Scientist: Which surface of the target does this nanobody cover?

Colleague: The target is a regulator of ribonuclease activity B domain-containing protein from Alteromonadaceae. The nanobody lies across an exposed sheet edge, the helix beside it and a nearby loop, where acidic side chains mix with hydrophobic ones. All structures and outcomes here come from computation, with no experimental measurement.

Scientist: Here is the target sequence: MLGIDTFPEDDQTSQILAEMAESGIDLSQEMKIDFIGAFEFKETAEEAIKIVESLVISGRQFETVKLAKPEFGGGVELIASLTLVPTQEVITEIDDAFTTCIENLRGYSDGWGVELEM

And the starting nanobody: QVQLQESGGGLVQAGGSLRLSCAASEHTASLSAVGWFRQAPGKEREFVAAIKLKRDDTYYADSVKGRFTISRDNAKRTQYLQMSSLKPEDTAVYYCAAQRIGLRSSGSYIWPYWGQGTQVTVSS

The two are predicted to dock like this:
Amino acid sequence: MLGIDTFPEDDQTSQILAEMAESGIDLSQEMKIDFIGAFEFKETAEEAIKIVESLVISGRQFETVKLAKPEFGGGVELIASLTLVPTQEVITEIDDAFTTCIENLRGYSDGWGVELEM
Amino acid sequence: QVQLQESGGGLVQAGGSLRLSCAASEHTASLSAVGWFRQAPGKEREFVAAIKLKRDDTYYADSVKGRFTISRDNAKRTQYLQMSSLKPEDTAVYYCAAQRIGLRSSGSYIWPYWGQGTQVTVSS
Repeated sequence: MLGIDTFPEDDQTSQILAEMAESGIDLSQEMKIDFIGAFEFKETAEEAIKIVESLVISGRQFETVKLAKPEFGGGVELIASLTLVPTQEVITEIDDAFTTCIENLRGYSDGWGVELEM
Repeated sequence: QVQLQESGGGLVQAGGSLRLSCAASEHTASLSAVGWFRQAPGKEREFVAAIKLKRDDTYYADSVKGRFTISRDNAKRTQYLQMSSLKPEDTAVYYCAAQRIGLRSSGSYIWPYWGQGTQVTVSS
């Protein structure tokens, strides 16, 4: 590892995906993926729904956008979900566009994850 | 691969203080939060405190707010729970846990990494 070909975000996404595969998750299948935005105020999050619903990233759109209570603390989460094969390139591309959108709306990106069926 | 090890538990009189420590055996890129849960005999495990790693925001259960402080030492891969003004109802096994990015269930990231627990006993 020479430092030139390593970027923290690319390494982190690839590492996260590798750890998922190591735990037995089949990443070659389409899976429901959530992208999470955090907002201090519900009104701001409500305004963001339509804007996030209208995003198109390399021909893809979110299938659902909903609000939820955060696991910790106050405020509101916006959860945008779509079904795709979770590759490093696709995840990074969507996460970057989602993060830019959420930050312009005074929110914060709070990560992404694959929904496990339970 | 990540193993968590608690230390610092013990017996303390009501009103006293303890500091719990949790060390990680190795670094993992996928953690979103580290925190503490506790379980008293005959009760379900309950949330105590957490720190989200992206922004270092801290969160507390209402029952411990103002008395407990969670923190971490970036250089040592260690998190701490400072417990003050302890009450007999704080008696429990305290578990260190870590939440990972990338896997979600029931509207939140899962907590796949747990320590074996450390006993805290608060005598009246």

Numbering runs sequentially along each chain, without an antibody scheme. This design is the initial baseline, and each variant is compared with the best design so far. What does binder Arg55 to Glu do?

Colleague: Arg55, in CDR2, rests against target Tyr108. The variant comes out level in the prediction, so the baseline stands. Glu55 sits near the like charge of target Asp110 at no evident cost, suggesting that this position does not need a positive charge.

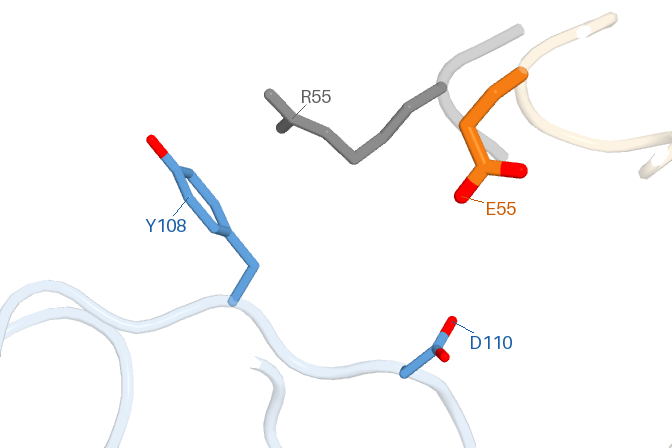
Binder Arg55 to Glu near target Tyr108 and Asp110, with the old side chain gray, the new one orange and target residues blue. The close-ups each come from a single predicted structure, whose polar contacts are dashed; the text goes by what most predictions agree on, which may be fewer bonds.

Scientist: What about Arg104 to Ser in the binder's CDR3?

Colleague: Arg104 lies over target Asp34, Ile36 and Gly113, forms salt bridges with Asp34 and Glu115, and pairs its backbone with Val114 and Leu116. The prediction puts this variant far behind. Serine only grazes Glu115, and the salt bridges and backbone pairing disappear. Arginine's reach and charge probably anchor the loop on this acidic patch.

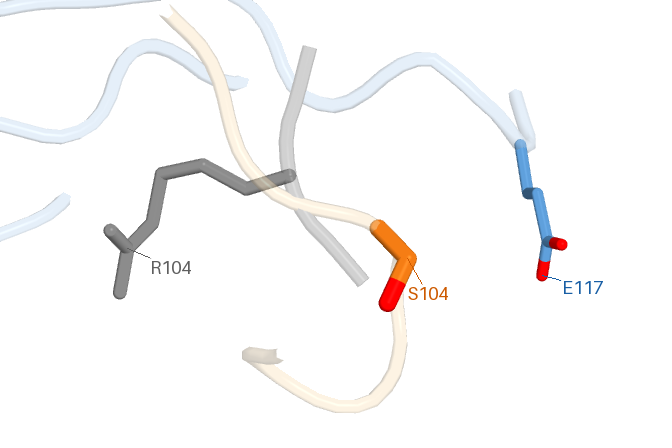
Binder Arg104 to Ser near target Glu117, with the old binder overlaid on the new pose.

Scientist: And binder Tyr113 to His?

Colleague: This CDR3 tyrosine has no lasting contact with the target. The predicted result is a tie. Histidine makes no stable contact either, which likely explains the indifference.

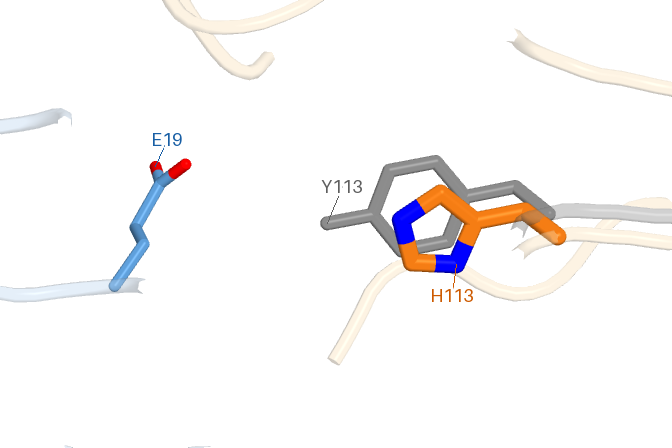
Binder Tyr113 to His, shown with target Glu19.

Scientist: How does binder Gly107 to Arg fare?

Colleague: Gly107, in CDR3, just brushes target Glu77. The variant comes out behind in the prediction. Arginine gains a salt bridge with target Glu117, but binder Leu103 loses target Ile25, Ser108 loses target Glu71, and Tyr109 loses its hydrogen bond to the target's Asp110 backbone. The new side chain seems to unsettle the surrounding loop.

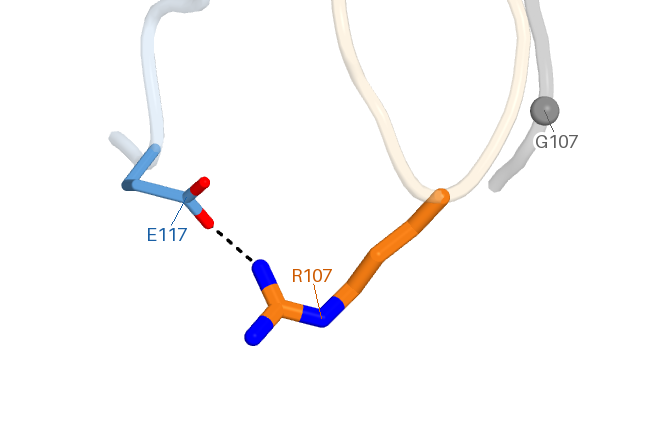
Binder Gly107 to Arg beside target Glu117, with the old binder overlaid on the new pose.

Scientist: Suppose the binder's Arg55 becomes Phe?

Colleague: That replaces the arginine leaning on target Tyr108. The prediction shows no real difference. Phenylalanine also meets Tyr108, so a ring apparently serves as well as arginine without adding anything.

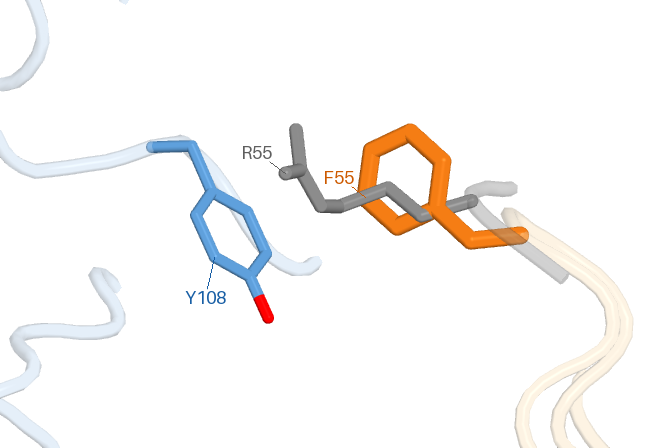
Binder Arg55 to Phe beside target Tyr108.

Scientist: What happens with Ser30 to Lys in the binder's CDR1?

Colleague: Ser30 hydrogen-bonds to Glu19 on the target helix. Variant and baseline finish even in the prediction. Lysine lies against Glu19 without a salt bridge. Elsewhere, binder Ser106 and Gly107 gain backbone hydrogen bonds to target Glu115, while binder Ser108 leaves target Glu71. The changes may simply cancel, and Ser30 stays.

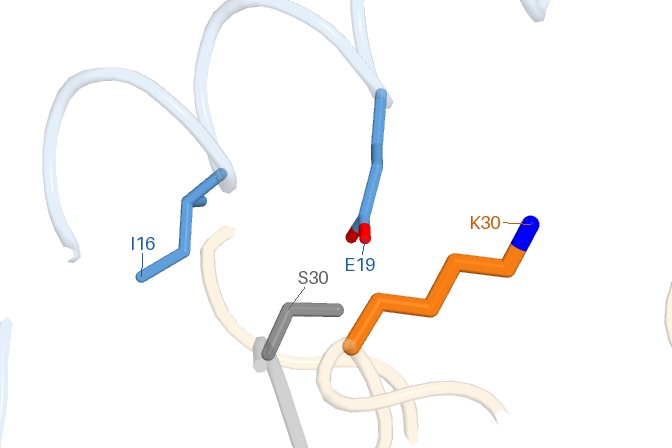
Binder Ser30 to Lys near target Ile16 and Glu19.

Scientist: And binder Gly107 to Lys?

Colleague: The glycine has only its faint contact with target Glu77. In the prediction, lysine falls behind. It reaches target Met118, but binder Ser108 loses target Glu71, and binder Tyr109 loses its hydrogen bonds to the backbone of target Asp110 and Trp112. As with arginine, the neighbours appear to pay for the added bulk.

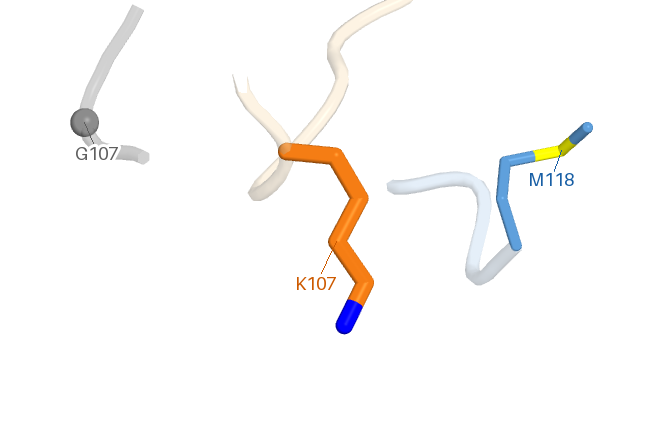
Binder Gly107 to Lys beside target Met118, with the old binder overlaid on the new pose.

Scientist: What about binder Arg55 to Lys?

Colleague: This keeps the charge of the residue resting on target Tyr108. It comes out behind in the prediction. Lysine still touches Tyr108, while binder Ala29 loses a backbone hydrogen bond to target Gln12 and binder Ser30 gains one to target Glu19. These contacts do not explain why lysine trails when glutamate and phenylalanine do not.

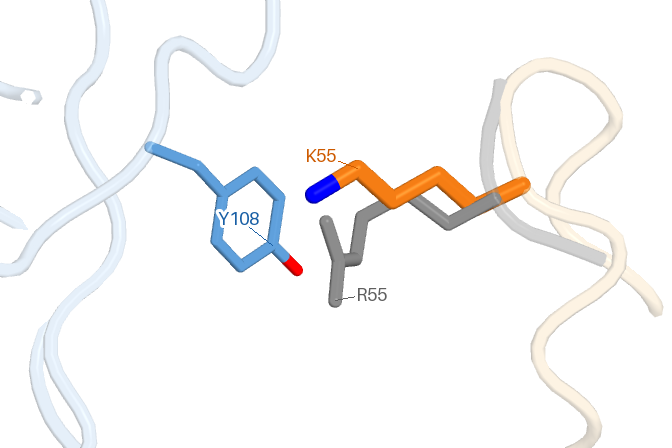
Binder Arg55 to Lys beside target Tyr108.

Scientist: Next door, how does binder Lys54 to Tyr do?

Colleague: Lys54 donates a hydrogen bond to the backbone of target Ser109. The baseline stays ahead in the prediction. Tyrosine only skims Ser109, and the bond is gone. A flexible chain ending in an amine probably reaches that backbone more easily than a rigid ring.

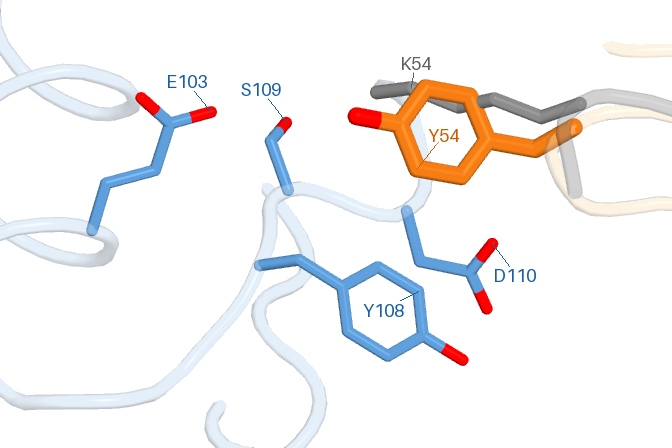
Binder Lys54 to Tyr near target Glu103, Tyr108, Ser109 and Asp110.

Scientist: What does Tyr109 to Phe do in the binder's CDR3?

Colleague: Tyr109 lies against target Trp112 and hydrogen-bonds to the backbone of target Asp110 and Trp112. The variant comes out ahead in the prediction and becomes the baseline. Phenylalanine gives up those bonds and nestles against target Ile36, Gly111 and Trp112, although binder Arg100 loses touch with target Glu19. Without the hydroxyl, the ring may settle better onto this hydrophobic patch.

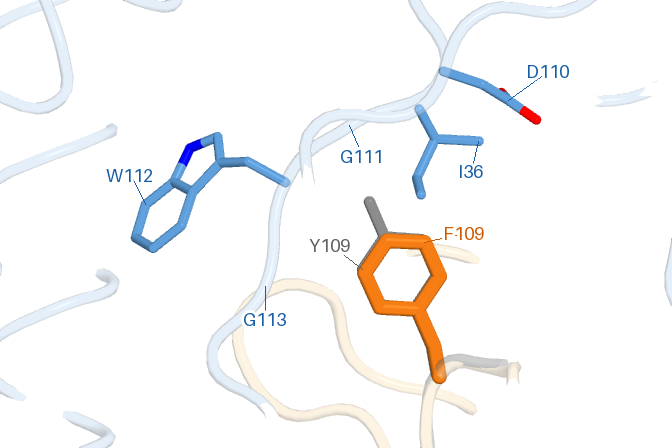
Binder Tyr109 to Phe among target Ile36, Asp110, Gly111, Trp112 and Gly113.

Scientist: With Phe109 in place, what about binder Ser105 to Thr?

Colleague: Ser105, in CDR3, lightly touches target Glu115 and Met118. The prediction leaves the two designs level, so serine stays. Threonine also grazes target Leu116, and binder Arg104 engages target Glu115 more closely, but the extra methyl seems to find little to hold.

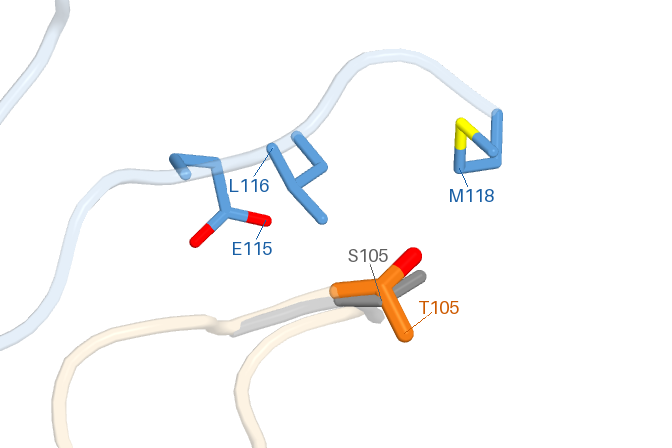
Binder Ser105 to Thr near target Glu115, Leu116 and Met118.

Scientist: And binder Ile101 to Ser?

Colleague: Ile101, also in CDR3, sits against target Ile16 and Gly111. Serine comes out ahead in the prediction, and the baseline now carries both Ser101 and Phe109. It keeps the Ile16 contact. Binder Lys54 gains a hydrogen bond to target Ser109, Arg100 gains one to the target's Glu19 backbone, and Arg104 settles against target Glu115.

There are losses too: binder Thr28 and Ala29 let go of the helix, and binder Gly102 no longer pairs with target Trp112. A smaller side chain may let the loops seat differently, though no single contact clearly accounts for the gain.

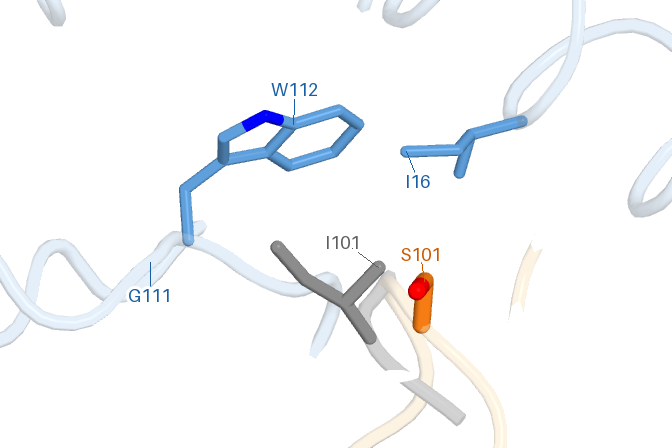
Binder Ile101 to Ser near target Ile16, Gly111 and Trp112.

Scientist: What if binder Phe109 becomes Val?

Colleague: The ring currently covers target Ile36 and Trp112. This variant drops far behind in the prediction. Valine reaches neither and merely brushes target Glu71, while binder Lys54 loses a hydrogen bond to target Ser109. Being hydrophobic is apparently insufficient without the size of a ring.

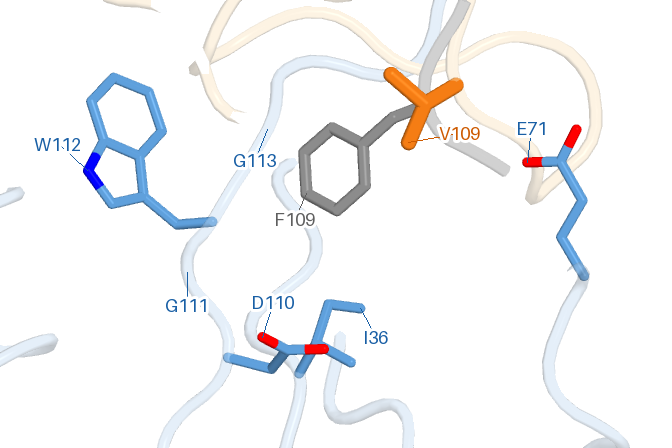
Binder Phe109 to Val, shown with target Ile36, Glu71, Gly111 and Trp112.

Scientist: How about binder Gly102 to Arg?

Colleague: Gly102, in CDR3, pairs backbone to backbone with target Val114. The prediction places the variant far behind. Arginine presses on target Trp112, the pairing is lost and the nanobody shifts. Binder Lys54 and Arg100 lose their hydrogen bonds to target Ser109 and Ser23, respectively. There is probably no room for a large side chain so close to the strand.

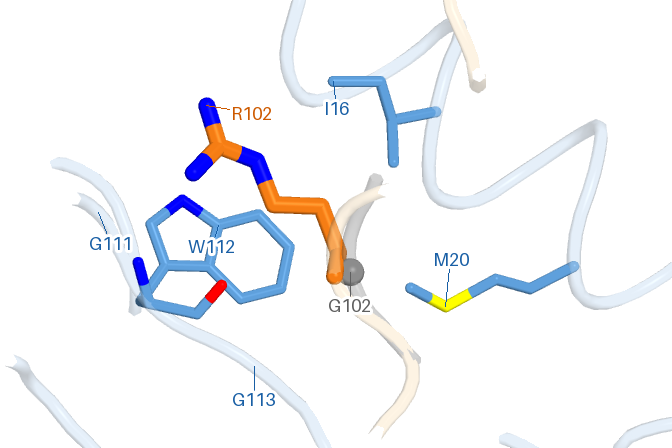
Binder Gly102 to Arg near target Ile16, Met20, Gly111, Trp112 and Gly113.

Scientist: And binder Arg104 to Tyr?

Colleague: In this baseline, Arg104 covers target Asp34, Ile36, Gly113 and Glu115, with a salt bridge to Asp34 and backbone pairing to Val114 and Leu116. Tyrosine comes out far behind in the prediction. It preserves the pairing and most of the packing, but the salt bridge goes, as do the backbone hydrogen bonds from binder Ser106 and Gly107 to target Glu115. Together with serine, this suggests that the site needs positive charge as well as reach.

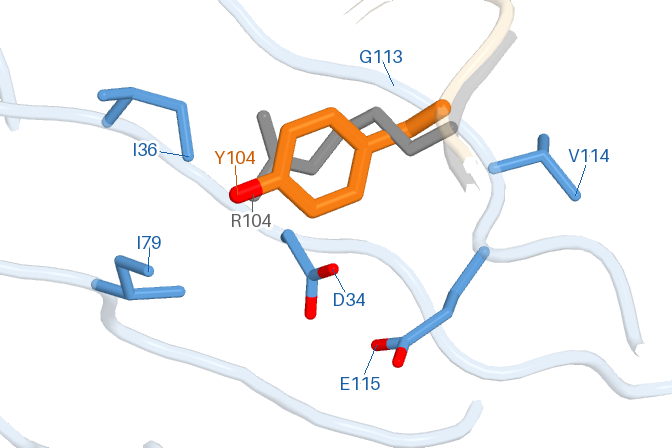
Binder Arg104 to Tyr among target Asp34, Ile36, Gly113, Val114 and Glu115.

Scientist: What does binder Tyr59 to Leu do?

Colleague: Tyr59, in CDR2, lies across Phe72 and Gly73 of the target loop. The variant trails by a wide margin in the prediction. Leucine keeps Phe72 but misses Gly73, and the nanobody moves, despite a new salt bridge between binder Arg100 and target Glu19. The broad, flat ring likely steadies the binder against this loop.

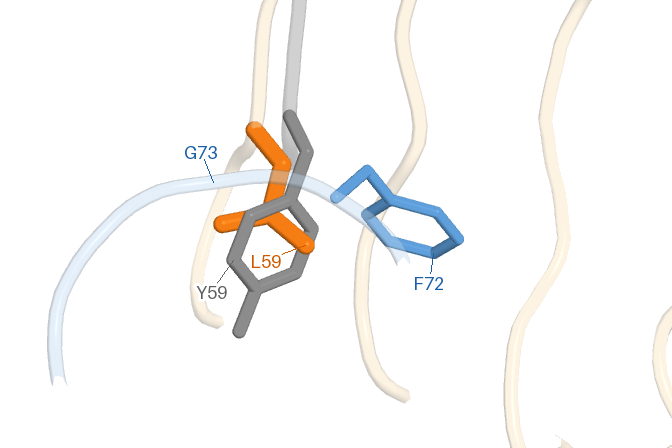
Binder Tyr59 to Leu beside target Phe72 and Gly73.

Scientist: And binder Gly107 to Leu?

Colleague: Gly107 now hydrogen-bonds through its backbone to target Glu115. Leucine comes out behind in the prediction. It loses that bond and only skims target Lys66, Ala68, Glu77 and Ile79. Binder Thr28 and Ala29 regain the helix, but Arg104 loosens from target Glu115. Since arginine and lysine also trail, the loop probably depends on glycine's small size or backbone freedom.

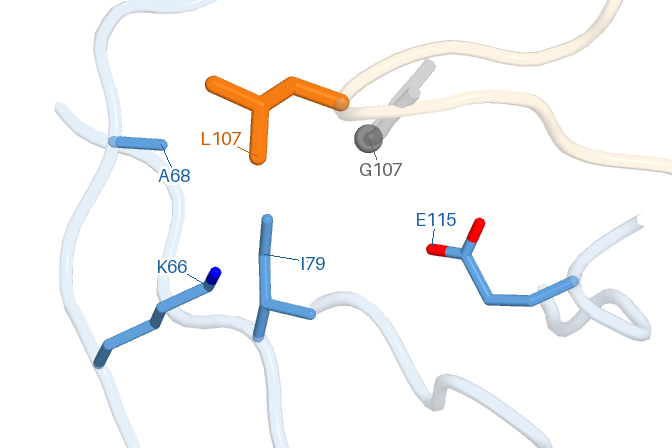
Binder Gly107 to Leu near target Lys66, Ala68, Ile79 and Glu115.

Scientist: Which design is best overall?

Colleague: The one carrying Tyr109 to Phe and Ile101 to Ser. It comes out far ahead of the start in the prediction, with a confidently modelled interface.

Its sequence is: QVQLQESGGGLVQAGGSLRLSCAASEHTASLSAVGWFRQAPGKEREFVAAIKLKRDDTYYADSVKGRFTISRDNAKRTQYLQMSSLKPEDTAVYYCAAQRSGLRSSGSFIWPYWGQGTQVTVSS

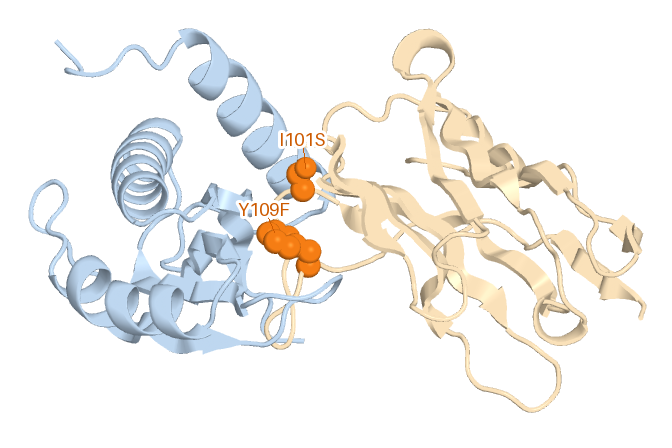
The final complex, with the target pale blue, the binder pale orange and the side chains that differ from the start as orange spheres.

Scientist: So what does this target want from a binder?

Colleague: The predictions favor a CDR3 that pairs with the target backbone at Val114 and Leu116, with binder Arg104 reaching the acidic patch at target Asp34 and Glu115. They favor glycine at binder positions 102 and 107, a small serine at 101, and phenylalanine at 109 against target Ile36 and Trp112. In CDR2, they favor Tyr59 across target Phe72 and Gly73, and Lys54 bonding to target Ser109.

Binder Leu103 on target Met20, Lys52 on target Asp110, and Phe47 and Trp111 around target Phe72 complete the core of the modelled interface, though no variant tests them. Binder positions 30, 105 and 113 tolerate the substitutions tried, as does 55 apart from lysine. The predictions argue against adding bulk at those glycines, trading the rings at 59 and 109 for smaller aliphatic side chains, or removing the positive side chains at 54 and 104.